Changing a minibinder against MipA

The target is the structural protein MipA from Moraxellaceae.

Target sequence: MVGTSYMRITPYGGFKAQVETDALGRSDGTSAKVAHLSRFKAMDDKITIYPELGLQWYNDKYNNYYFGVSEQESRRTGIKAYNADSSITPYVNVSASYAISPRWSAFISQHLEYLSDEQKDSPLVDNRVDSKTKIGFNYQF

Starting binder sequence: NEEEEEEKEMKAIAIIILTILYNNYLIYQMRKKKKEKGGDDDEEDRRLLLKAVITIIIAIIIVINL

Modelled complex:
Amino acid sequence: MVGTSYMRITPYGGFKAQVETDALGRSDGTSAKVAHLSRFKAMDDKITIYPELGLQWYNDKYNNYYFGVSEQESRRTGIKAYNADSSITPYVNVSASYAISPRWSAFISQHLEYLSDEQKDSPLVDNRVDSKTKIGFNYQF
Amino acid sequence: NEEEEEEKEMKAIAIIILTILYNNYLIYQMRKKKKEKGGDDDEEDRRLLLKAVITIIIAIIIVINL
């Protein structure tokens, strides 16, 4: 995916707009989001929490790549064929970072997204709430 | 007092981790209920999402005030 983003910091928090598109020819899908971001510091800045609340738009090519079932796939698998249209979904992401040392930090994040009818109606989807948890480390050069 | 600050730091980390684990447990339970019932319930899914979001908000408030 390649994309561009814009973020503006205001007295009421950060506002982000981002557009991504598949440049590698897999999905050829495009997604976009608008979001409000906050930053809360704790424990003498050793811990920083980044809540994000936003809306995610997905075009039909994106949704068909992840949620669609082609006629060929249907014949091969027995799963009902499904063609998805574009969608908009609300989401919340919360990240927390912990400063291990001056150069190392750890982070954990949870992403919760309420899937649209176009995504939910896919026979591949068994859950209306999409949840992703990420854990990682950052090194500051 | 370094020992007191370190203890608060450990509590903050524990709260963050437990919040995420609890939310993952809630979502696991929802998937299990759908599998058993074999249907969709948009009202229940919305309530679960709200519960998870509220739990995150409460955790943030607690951590900030330690």

All structures and binding effects described here are computational predictions, and none was measured in an experiment.

The first mutant changes the binder from E to L at position 9, I to Y at 27, D to L at 42 and V to G at 63. In the starting design, our baseline, E9 lies against target M43 and forms a salt bridge with K46, while I27 touches target S131. D42 pairs with target K120 and R128 near the like-charged D117, and V63 rests on target I49. The mutant is far less likely to bind, by the model, and has no reliable placement on the target. Lost salt bridges and a helix-weakening glycine are plausible causes, but their effects cannot be separated.

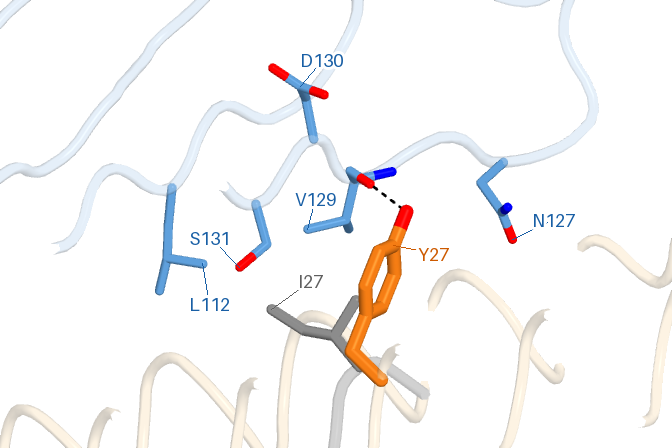
I to Y at position 27 near target L112, N127, V129 and S131, with the old side chain gray, the new one orange and target residues blue. Each close-up shows one of several predicted models, with close polar atoms joined by dashes; the description keeps to bonds found in a majority of the models.

In the binder's second helix, A changes to L at position 52, where alanine only grazes target L112. This is predicted to improve binding, and L52 joins the baseline. Leucine sits against L112, probably filling hydrophobic space that a methyl group leaves open. Other contacts shift: binder L48 meets target V129 as binder M30 leaves it, binder L49 loses target L112, and binder D42 is no longer close to target D117.

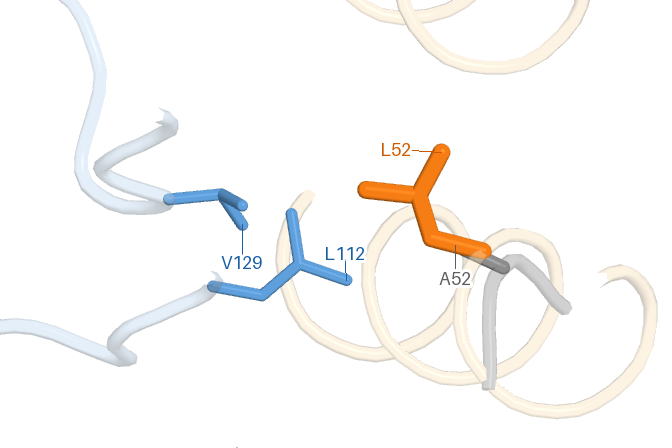
A to L at position 52, with target L112 and V129.

In the first helix, A changes to D at position 12, which lies against target M43. The change is predicted to impair binding severely and is dropped. No dependable bound arrangement emerges. A carboxylate beside methionine would give up water without gaining a charged partner, which may explain the result.

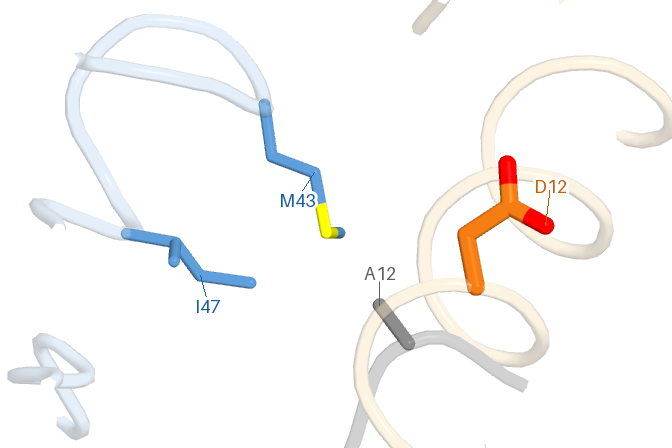
A to D at position 12, with target M43 and I47.

Next comes L to T at position 49, where leucine contacts target Y114. By the model, this mutant is much less likely to bind, so leucine stays. Threonine still touches Y114, and the contacts alone do not explain the loss. Being smaller and more polar, it probably covers the aromatic ring less well.

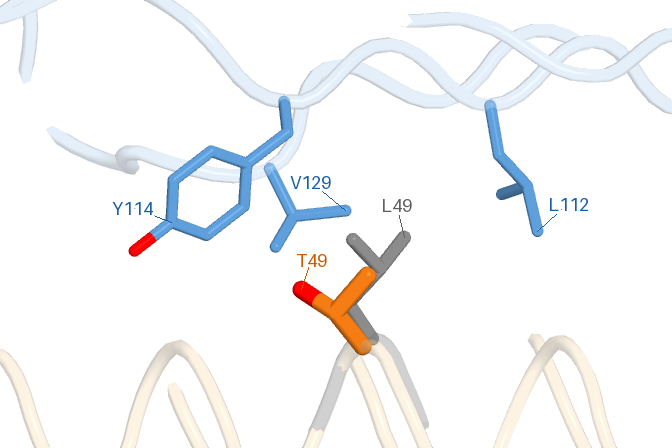
L to T at position 49, with target L112, Y114 and V129.

Changing V to K at position 63 replaces a side chain that rests on target I49. This is predicted to impair binding greatly, and valine is kept. The binder's placement becomes uncertain, perhaps because a charged amine is a poor neighbor for the hydrocarbon of I49.

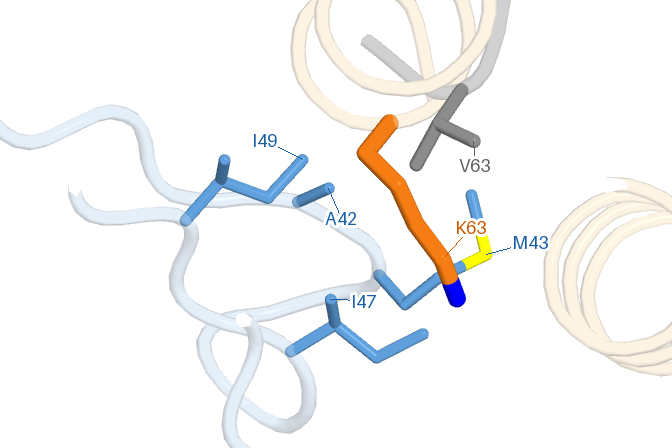
V to K at position 63, laid onto the baseline's pose, with target A42, M43, I47 and I49.

The next mutant has I to L at position 56, which contacts target V94. It is more likely to bind, by the model, and becomes the baseline, now carrying L52 and L56. Leucine touches the same V94, so no new partner explains the gain. It branches farther from the backbone than isoleucine, which may suit the helix or the local fit better.

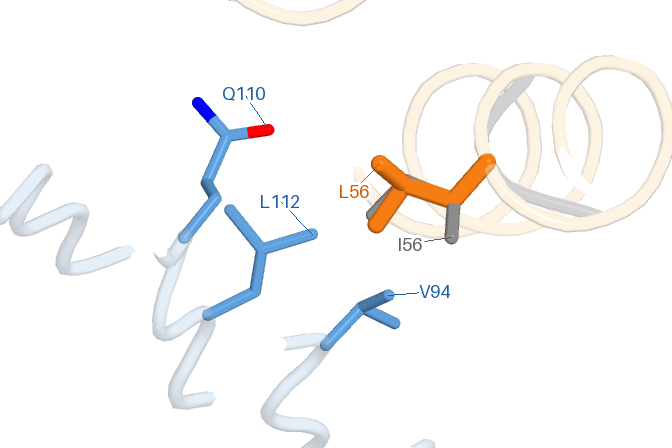
I to L at position 56, with target V94, Q110 and L112.

E to K at position 5 reverses a negative charge that sits near the target's negative D44. Predicted binding is about the same, and the baseline keeps E5. Lysine does form a salt bridge with D44, but such pairs often contribute little when water competes for them, as may happen near the end of this helix.

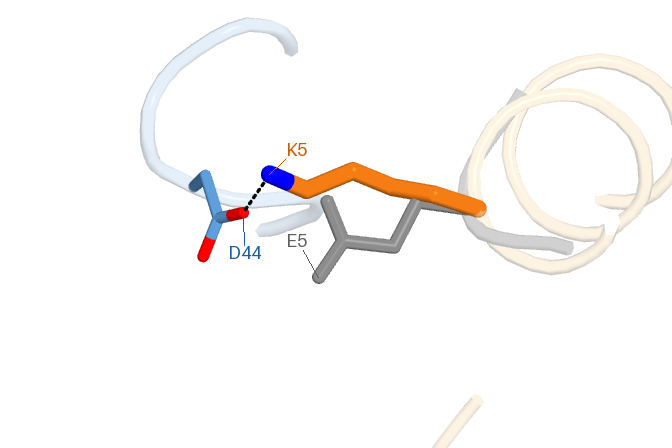
E to K at position 5, with target D44.

At position 45, D changes to V, replacing an aspartate that lies against target R128. The model makes this mutant far less likely to bind, and it is set aside. Valine touches target Y114 and R128, binder K34 contacts target D126 and hydrogen bonds to its backbone, and binder L48 loses target V129. The added contacts may not repay the loss of a negative charge beside arginine, and valine is also a poor helix former.

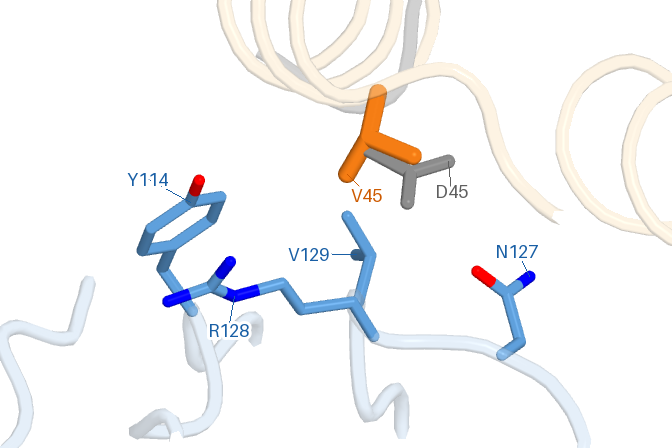
D to V at position 45, with target Y114, N127, R128 and V129.

I to V at position 64 shortens a side chain that touches target F40. The mutant is about as likely to bind, by the model, and I64 stays. Valine still reaches F40, suggesting that the extra carbon is dispensable.

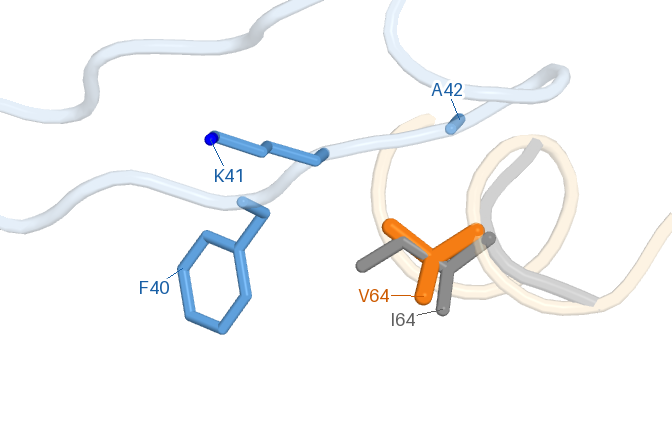
I to V at position 64, with target F40, K41 and A42.

Another mutant combines A to D at position 12, N to K at 24, I to V at 27 and L to F at 48. In the baseline, A12 touches target M43, N24 hydrogen bonds to target Q110, I27 skims target N127 and S131, and L48 meets target V129. The combination is predicted to impair binding sharply and is discarded. The model cannot place it reliably. D12 had that effect alone and could account for it here, so little can be said of the other changes.

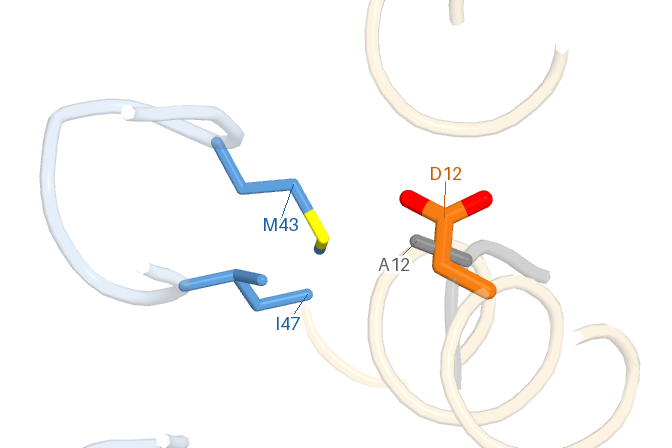
A to D at position 12 in the combined mutant, with target M43 and I47.

Now E changes to L at position 5, I to F at 16, R to N at 31 and L to H at 49. Beforehand, E5 is near target D44, I16 rests on target A96, R31 brushes target N127, and L49 contacts target Y114 and V129. This mutant is much less likely to bind, by the model, and the baseline stands. L5 meets target M43, F16 spans target I49 and A96, and N31 hydrogen bonds to target N127, while H49 keeps only Y114. Some contacts appear elsewhere, but binder A12 and R46 lose target M43 and Y114, respectively. A more polar residue at 49 is a reasonable suspect given the threonine result, though histidine is not tested alone.

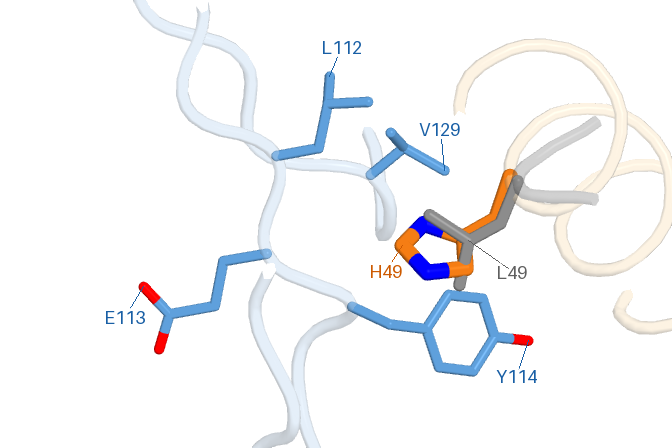
L to H at position 49, with target L112, E113, Y114 and V129.

Q to E at position 29 adds a charge where the binder makes no lasting target contact. Predicted binding is essentially unchanged, and Q29 remains. Glutamate finds no steady partner either, which probably explains the indifference.

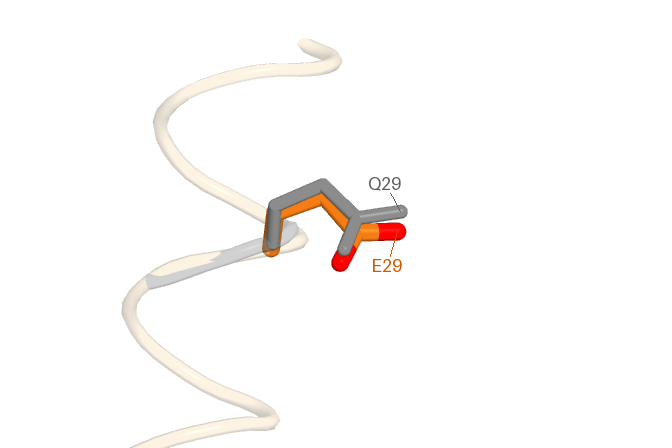
Q to E at position 29, with no target residue close enough to draw.

K to M at position 11 removes a charge from a site that also lacks a consistent target partner. The model finds this mutant about equally likely to bind, so K11 is retained. Methionine does not engage the target, and its hydrophobic surface presumably goes unused.

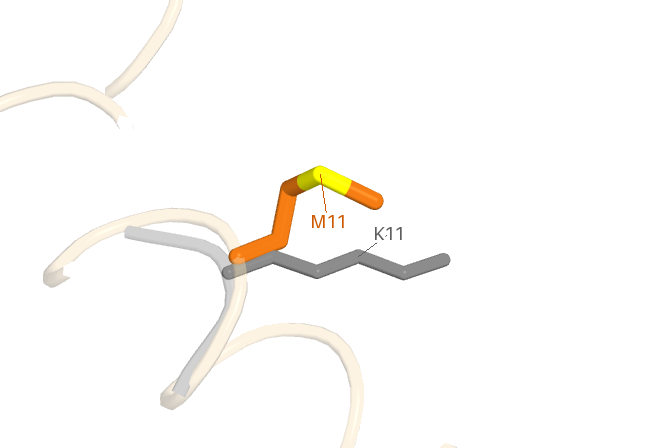
K to M at position 11, with no target residue near enough to show.

At position 46, where arginine lies against target Y114, R changes to I. This has little effect on predicted binding and is not carried forward. Isoleucine also contacts Y114, suggesting that arginine contributes through its carbon chain more than its charge.

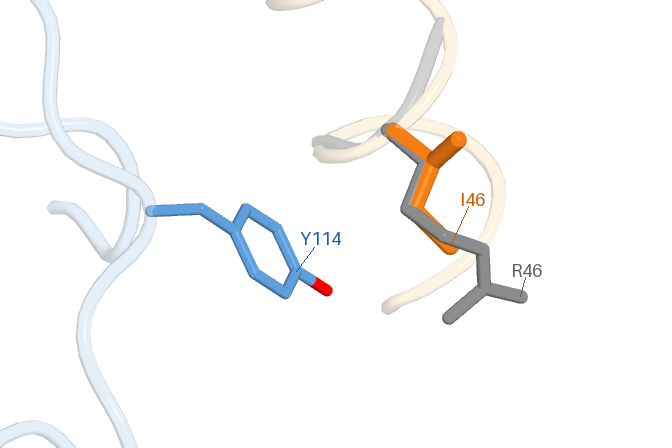
R to I at position 46, with target Y114.

K to Q at position 34 alters a residue in glancing contact with target D126, N127 and R128. Predicted binding holds roughly level, and the baseline keeps K34. Glutamine brushes only N127, and binder L49 loses target V129. The lysine's light contact with this loop seems to matter little.

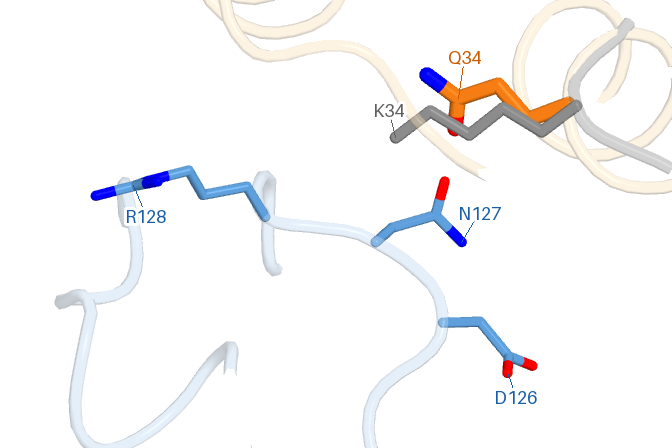
K to Q at position 34, with target D126, N127 and R128.

A further mutant has E to K at position 9, I to L at 20, L back to I at 56 and V to I at 63. E9 touches target M43, forms a salt bridge with K46 and hydrogen bonds to Y98. Binder I20, L56 and V63 contact target I108, V94 and I49, respectively. Together the changes are predicted to impair binding greatly, and none is kept. There is no trustworthy bound structure to inspect. K9 may repel target K46, and I56 undoes an earlier gain, but the share of each change is unknown.

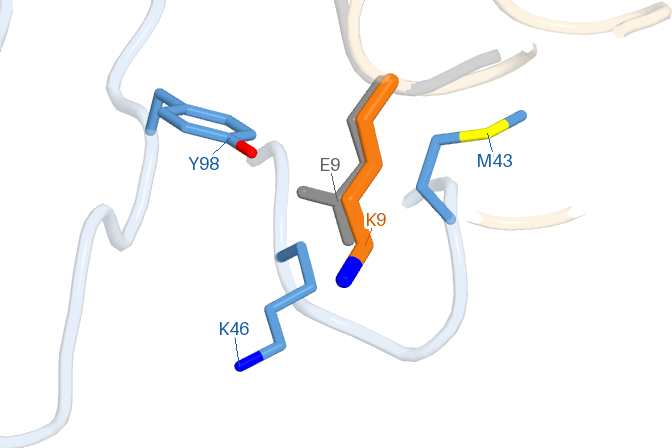
E to K at position 9, with target M43, K46 and Y98.

Next, M changes to A at position 10, L to F at 49, V to I at 53 and T to N at 55. M10 grazes target Y98, L49 contacts target Y114 and V129, V53 just reaches target V92 and L112, and T55 has no steady partner. The mutant is more likely to bind, by the model, and becomes the baseline. F49 spreads across target P90, L112, E113, Y114 and V129, I53 settles on target V92, and binder D45 gains target Y114. A10 and N55 make no lasting target contact. Fuller hydrophobic packing at 49 and 53 is a plausible explanation, although no change is isolated.

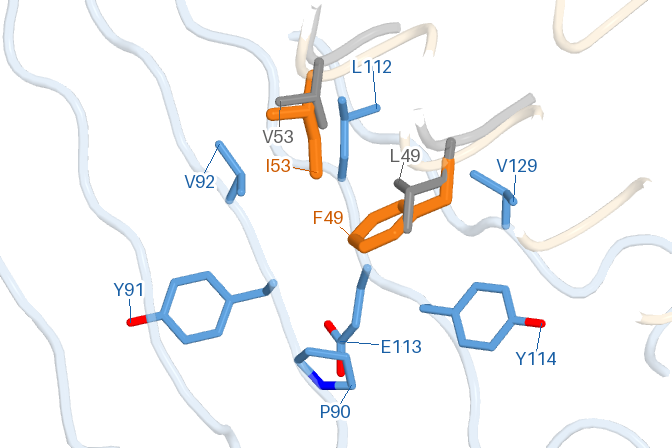
L to F at position 49 and V to I at 53, with target P90, V92, L112, E113, Y114 and V129.

This is the best design overall, carrying A10, F49, L52, I53, N55 and L56. By the model, it is far more likely to bind than the starting design, and its interface is predicted with confidence.

Final binder sequence: NEEEEEEKEAKAIAIIILTILYNNYLIYQMRKKKKEKGGDDDEEDRRLFLKLIINLIIAIIIVINL

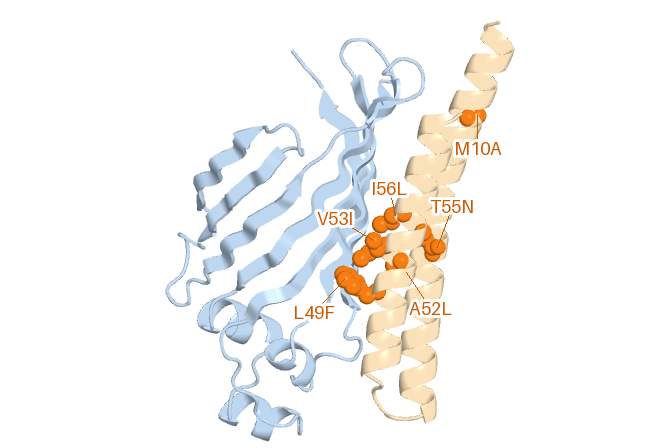
The final complex, with the target pale blue, the binder pale orange and side chains that differ from the start as orange spheres.

The predictions favor two helices laying hydrophobic side chains across MipA's strands. On the second helix, they favor leucine at 52 against target L112 and at 56 against target V94. They also favor a large nonpolar residue at 49 beside target Y114, with F49 and I53 supported only as part of a group. Binder I60 and V63 extend this surface to target I49. On the first helix, A12, I13, I16 and I20 meet target M43, Y98, A96 and I108, respectively.

Polar contacts complete the modelled interface: binder E9 with target K46 and Y98, binder N23 and N24 with target Q110, and binder D42 and D45 with target R128. Of these, only D45 is tested alone. The single changes tried at 5, 11, 29, 34, 46 and 64 make little predicted difference. The predictions argue against aspartate at 12, lysine at 63, a smaller or more polar residue at 49, and valine in place of the acidic D45.